# Mutating a minibinder against a CopG family protein

The target, a ribbon-helix-helix protein of the CopG family from Microbacteriaceae: MARTVRLSPEAESKLTELASLMGQSKNSVIEKAVLELDARTIRRERVRRAFDRVRDRDAELLDRLSQ

The starting binder, 94 residues long: SKSLKELYLDFKRTSREIIKEFPPEEVIEFLEEFIEFLKEKFSNLSKERKQKIINVLIVGMVSEENREIVDKVFEKFGLPKSDEVDKDEKEILD

Co-folded model of the target and the binder:
Amino acid sequence: MARTVRLSPEAESKLTELASLMGQSKNSVIEKAVLELDARTIRRERVRRAFDRVRDRDAELLDRLSQ
Amino acid sequence: SKSLKELYLDFKRTSREIIKEFPPEEVIEFLEEFIEFLKEKFSNLSKERKQKIINVLIVGMVSEENREIVDKVFEKFGLPKSDEVDKDEKEILD
């Protein structure tokens, strides 16, 4: 599916640099960035949930150590 | 009603269970976020005591095989690594 996207000047500059460095088209770089962002989002959620579990479960320990 | 030592042992056991299934990059990200939280949580303590507690907690929550990751994270945060974590552990729990 063809799409038109408008990037900020900074993002466009980075895209051009990455495409050149990687020897790939801008479309290819965009696709890779979206797929990596999706994988990163899943990792962040797993880490966030683990952090919340420790913070909440061990709150009494942390509170007593802070006194 | 649990003692501080009992709370710490529970923390060590459960946090290790949570982390054991994480690949290295997720362990790193978890530790970085947790260190930032601990720095804020203990912001009213002396620098020495805060660093001691953070060392004990972070080292306690990772297995021996992930100890190299702790070293890298401490270096990134400019946190001194304790050479006597076992002694520090007893001190903060006493």

The site is the target's C-terminal stretch, Arg43 to Gln67, almost all helical. Its hydrophobic stripe of Val47, Ala50, Phe51, Val54, Leu61, Leu62 and Leu65 is bordered by arginines and acidic residues. The binder meets it mainly with helices 1 and 2.

All structures and binding effects here are computed rather than measured. Each variant is made from, and compared with, the reference: the best design so far. Below, residues belong to the binder unless marked as the target's.

## L4Q, D10V, E26A

Are these mutations a help, a hindrance, or neither for binding?

Prediction: Neither, really, so the start remains the reference. Gln4 loses leucine's contacts with target Arg64 and Leu65, and Ala26 gives up a salt bridge to target Arg46. New contacts may compensate: Val10 meets target Asp58, and Glu6 pairs with target Arg64.

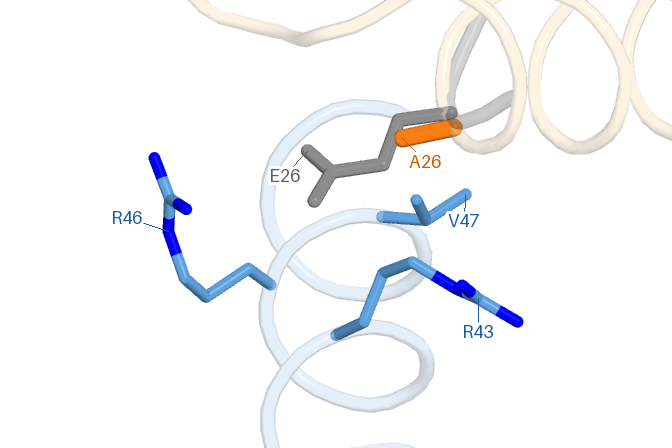
E26A, with the old side chain gray, the new one orange, and target Arg43, Arg46 and Val47 blue. These views use one predicted model apiece and draw its polar contacts as dashes; the text goes by what most predictions agree on, which may be fewer bonds.

## Y8F, F22M

What are Y8F and F22M likely to do to binding?

Prediction: Likely nothing. Phe8 settles against target Leu61, while Met22 keeps little of the ring's contact with target Arg46, Val47 and Ala50. The effects may cancel, or both may be small.

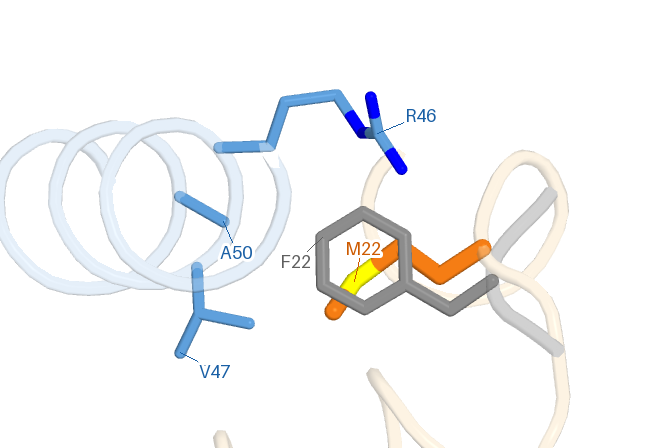
F22M beside target Arg46, Val47 and Ala50.

## T14N, F22M, K87E

Is this variant predicted to be the better binder?

Prediction: No, comparable. Asn14 rests against target Arg57 as threonine does, Met22 again only grazes the site, and position 87 makes no lasting contact.

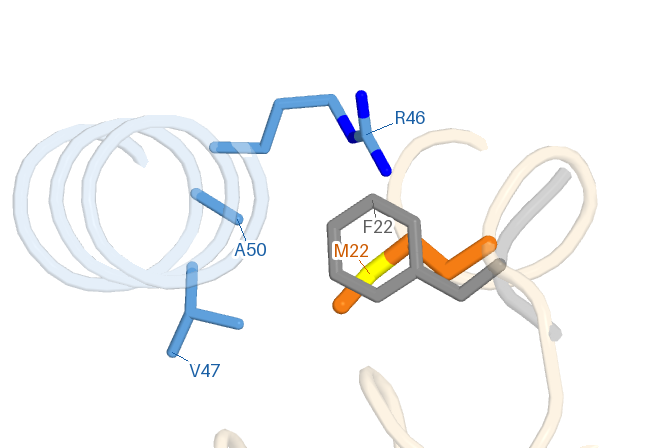
F22M with target Arg46, Val47 and Ala50.

## F30L, F34G

Do F30L and F34G help binding, hinder it, or neither?

Prediction: They hinder it. Leu30 keeps target Phe51 but trades target Ala50 and Val54 for Val47. Gly34 has no side chain to cover target Phe51 and Val54. Thinner packing on the stripe is a plausible cause, and glycine may also weaken helix 2.

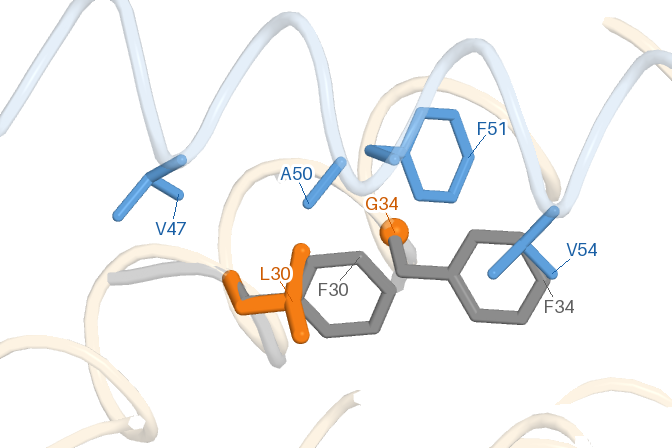
F30L and F34G near target Val47, Ala50, Phe51 and Val54.

## S1Y, F42W, L45Q

How are these mutations likely to affect binding?

Prediction: They likely diminish it. Tyr1 hydrogen-bonds to target Arg64 and Gln45 to the backbone of target Ser66, but Trp42 loses target Leu62. The polar gains may not repay the disturbed hydrophobic packing.

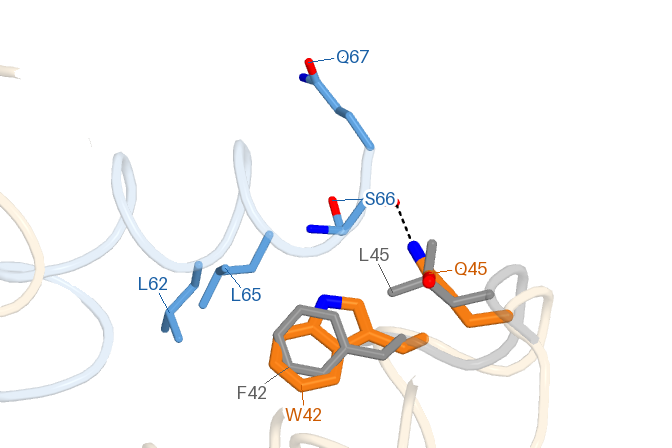
F42W and L45Q near target Leu62, Leu65, Ser66 and Gln67.

## L4Y, F11D, K41R

Is this variant expected to outdo the reference?

Prediction: No, it fares worse. Asp11 loses phenylalanine's contact with target Val54 and puts a negative charge beside target Asp58. That seems the likeliest cost, since Arg41 preserves the salt bridge to target Asp63 and Tyr4 still touches target Arg64.

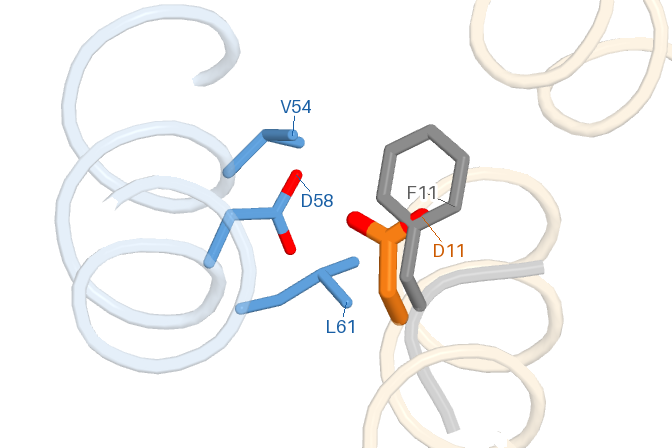
F11D beside target Val54, Asp58 and Leu61.

## F11K, E25D, L38G

What is the verdict on this trio: help, hindrance, or neither?

Prediction: A hindrance. Lys11 forms a salt bridge with target Asp58 but also loses target Val54, suggesting that neither charge replaces the ring. Gly38 loses a faint contact with target Leu62 and could loosen helix 2, while Asp25 still just brushes target Arg43.

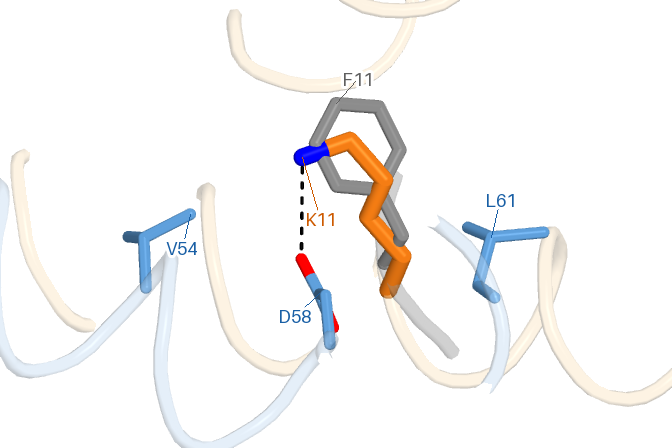
F11K beside target Val54, Asp58 and Leu61.

## T14D, E33K

What are T14D and E33K likely to do to binding?

Prediction: Likely enhance it, and this variant becomes the reference. Asp14 turns simple contact with target Arg57 into a salt bridge, despite the like charge of target Asp58 nearby. Lys33 lies against target Phe51 as glutamate does. The salt bridge is an appealing explanation, but neither mutation is tested alone.

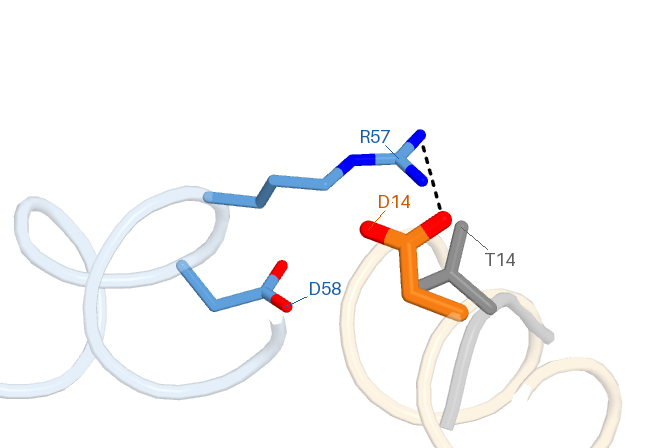
T14D beside target Arg57 and Asp58.

## F34M, L38V, K41E

Is this variant predicted to bind better than the new reference?

Prediction: No, worse. Glu41 abandons lysine's packing on target Leu62 and its salt bridge to target Asp63, which an acid would tend to repel. Met34 loses target Val54 and Val38 falls short of target Leu62, so the cost may be shared.

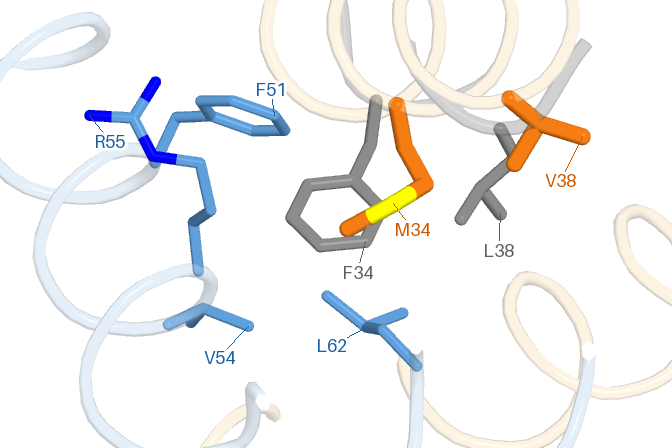
F34M and L38V near target Phe51, Val54, Arg55 and Leu62.

## D14E, E29M

Are D14E and E29M a help, a hindrance, or neither?

Prediction: Neither. Glu14 retains the salt bridge to target Arg57 and stays close to target Asp58. Met29 extends contact from target Val47 to Arg43 and Arg44, but losses elsewhere, including Phe22 leaving target Val47, may offset this.

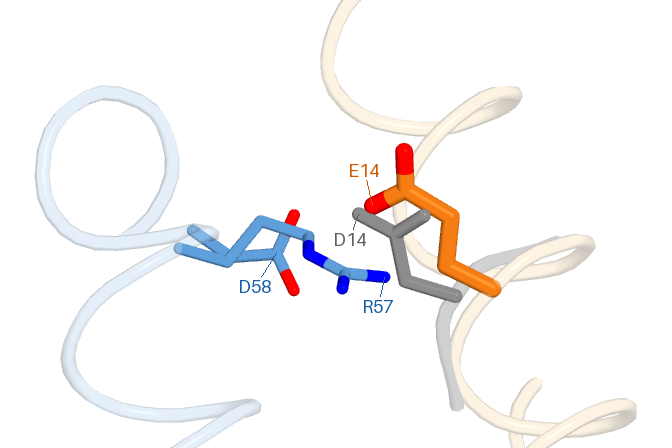
D14E beside target Arg57 and Asp58.

## L4Y, E25D

What effect are L4Y and E25D likely to have?

Prediction: Likely none. Tyr4 keeps leucine's packing and hydrogen-bonds to the backbone of target Arg64, while Asp25 gains a salt bridge to target Arg43. The contacts do not explain the lack of improvement.

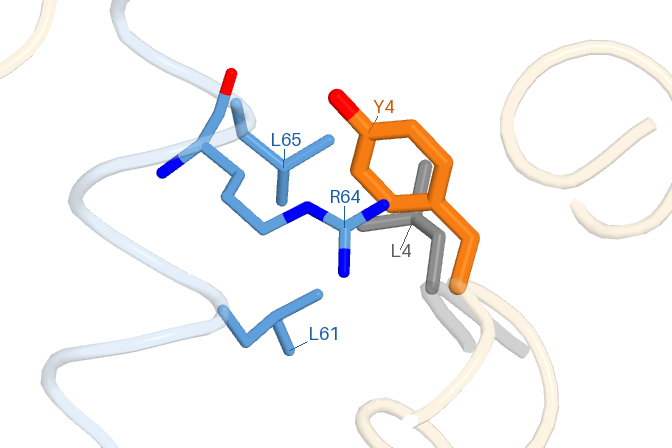
L4Y beside target Leu61, Arg64 and Leu65.

## K2L, F42K

Is this variant predicted to be the stronger binder?

Prediction: No, comparable. Position 2 bonds to target Arg64 through its backbone, so leucine serves too. Lys42 gives up packing on target Leu65 and Ser66, perhaps offset by Ser43 reaching target Ser66 and Phe34 reaching target Leu62.

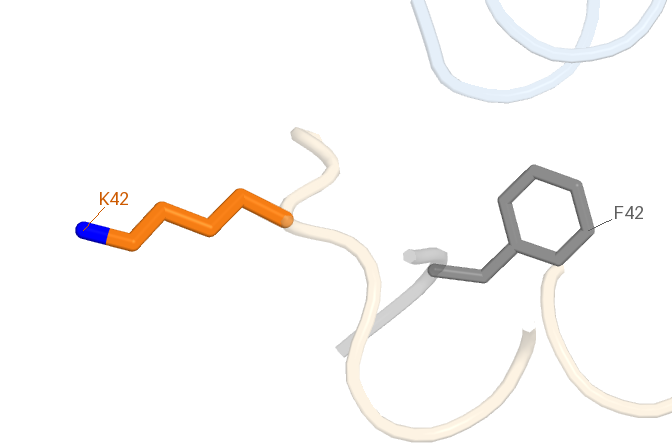
F42K, with the old binder laid onto the new pose and no target residue near enough to draw.

## I18E, E29M, I92V

Do these mutations help binding, hinder it, or neither?

Prediction: They help, and all three join the reference. Glu18 exchanges contact with target Ala50 for Val54 and forms salt bridges with target Arg53 and Arg57. Met29 again spreads across target Arg43, Arg44 and Val47, while position 92 remains marginal. Since E29M also appears in a neutral variant, the acid paired with two arginines looks the likelier contributor, though it is not isolated.

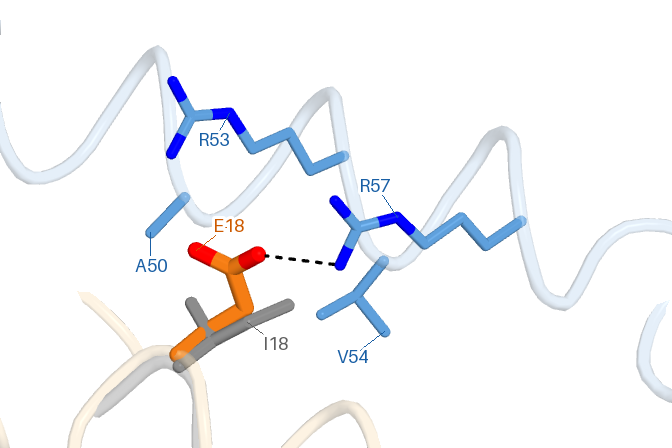
I18E beside target Ala50, Arg53, Val54 and Arg57.

## D14L, M29V, F37Q

What are these mutations likely to do to binding?

Prediction: Likely diminish it greatly. Gln37 keeps target Phe51 but loses the ring's reach to target Arg55 and Leu62. Val29 only skims target Val47, and Leu14 removes the negative charge beside target Arg57. All three could contribute.

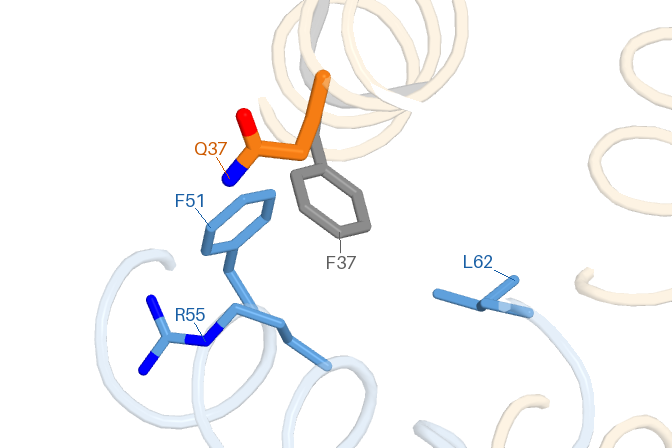
F37Q beside target Phe51, Arg55 and Leu62.

## L4R, L7I, E18L

Is this variant expected to bind better?

Prediction: No, worse. Leu18 cannot form the salt bridges to target Arg53 and Arg57, which supports the case for an acid here. Arg4 also loses target Leu61, whereas Ile7 keeps leucine's partners.

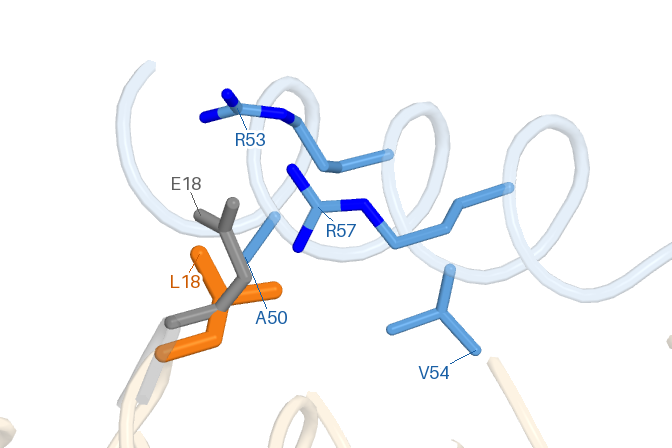
E18L beside target Ala50, Arg53, Val54 and Arg57.

## L7Q, E26D, F30L

Is this combination a help, a hindrance, or neither?

Prediction: A hindrance. Gln7 gains hydrogen bonds to target Glu60 and Arg64, Asp26 adds a salt bridge to target Arg43, and Leu30 adds target Val47. These gains leave the decline unexplained, though Phe11, Asp14 and Glu18 each lose an interaction. Both variants carrying F30L fare worse, hinting that the ring matters.

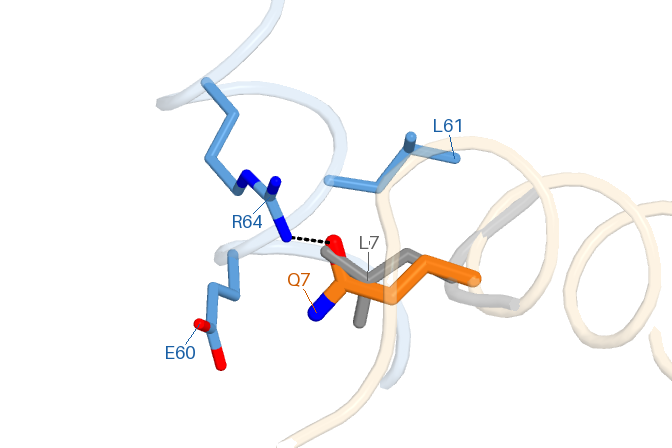
L7Q beside target Glu60, Leu61 and Arg64.

## Y8F, F22M, F34M

How is binding likely to respond to these mutations?

Prediction: It likely stays about the same. Phe8 keeps target Leu61, and Met22 again makes only light contact. Met34 holds both target Phe51 and Val54 this time, so a flexible hydrophobic chain can apparently stand in for that ring.

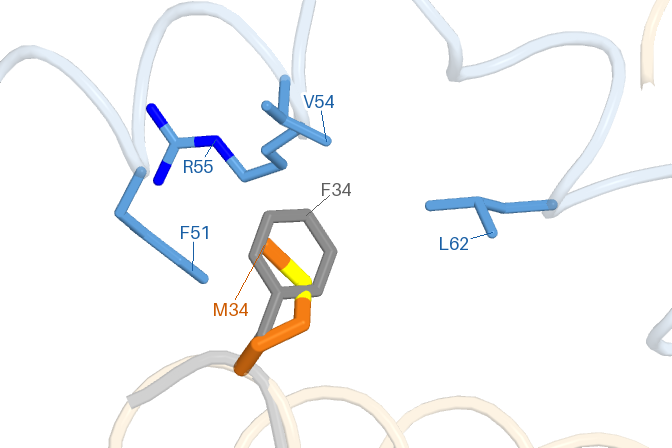
F34M beside target Phe51, Val54, Arg55 and Leu62.

## E26Q, V92W

Is this variant predicted to be the better binder?

Prediction: No, comparable. Gln26 replaces the salt bridge to target Arg46 with a hydrogen bond, and Trp92 makes fuller contact with target Leu65. As with E26A, the charge at position 26 appears dispensable.

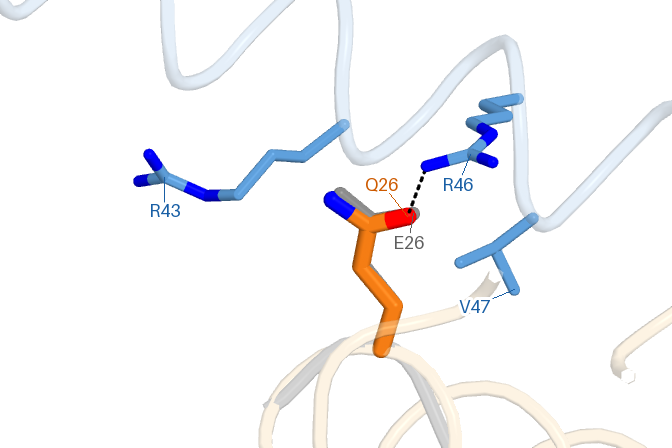
E26Q beside target Arg43, Arg46 and Val47.

## S3Y, S15H, M29Q

What is the verdict on these mutations: help, hindrance, or neither?

Prediction: A large hindrance. Gln29 loses methionine's contacts with target Arg43 and Arg44. Tyr3 moves onto target Glu60 and Arg64, while Lys2 and Leu7 lose hold of that arginine. His15 gains contact with target Val54 and Asp58. Displaced contacts may contribute, but they do not clearly explain so large a drop.

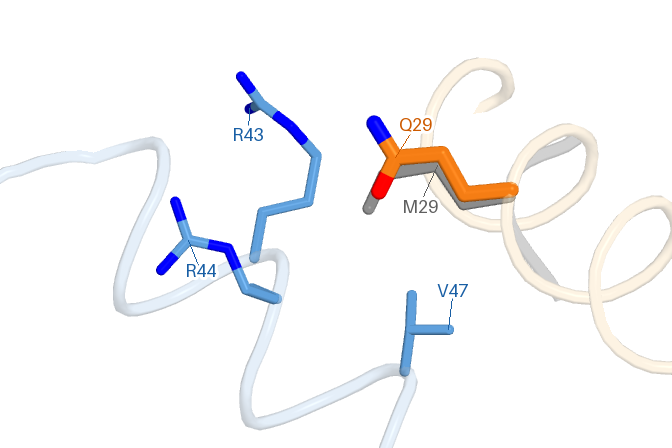
M29Q beside target Arg43, Arg44 and Val47.

## The final design: T14D, I18E, E29M, E33K, I92V

The best design overall: SKSLKELYLDFKRDSREEIKEFPPEEVIMFLEKFIEFLKEKFSNLSKERKQKIINVLIVGMVSEENREIVDKVFEKFGLPKSDEVDKDEKEVLD

It is predicted to bind far better than the start, and its interface is modelled with confidence.

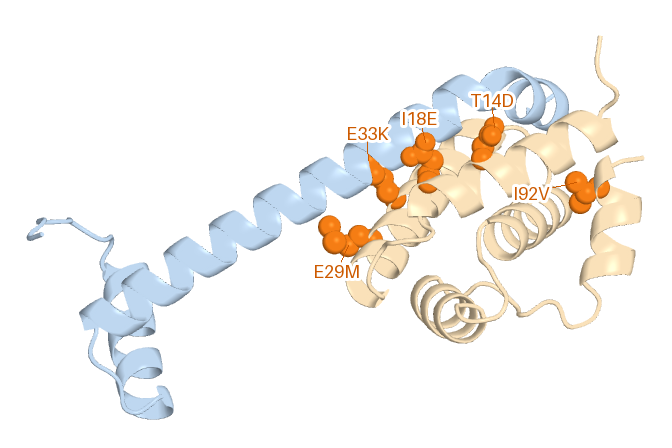
The final complex, with the target pale blue, the binder pale orange, and side chains that differ from the start as orange spheres.

## What this target wants

The predictions favor large hydrophobic side chains along the target's stripe. Phe11 covers target Val54 and Leu61, while Phe30, Phe34 and Phe37 surround target Phe51. Methionine can be tolerated at position 34. Leu4 and Leu7 extend the packing toward the target's C terminus.

Around this core, they favor complementary charges: acids at positions 14 and 18 near target Arg57, with Glu18 also reaching target Arg53, and Lys41 opposite target Asp63. Long side chains also appear suitable at Met29, across target Arg43, Arg44 and Val47, and at Lys33, against target Arg48 and Phe51. Positions 8, 22 and 26 seem more permissive.

The predictions disfavor variants with a charge at position 11, leucine at 30, glycine in helix 2, glutamine at 37 or an acid at 41. Because mutations always come in groups, these preferences are inferences. Extra hydrogen bonds or salt bridges do not reliably improve predicted binding, especially when hydrophobic packing is lost alongside them.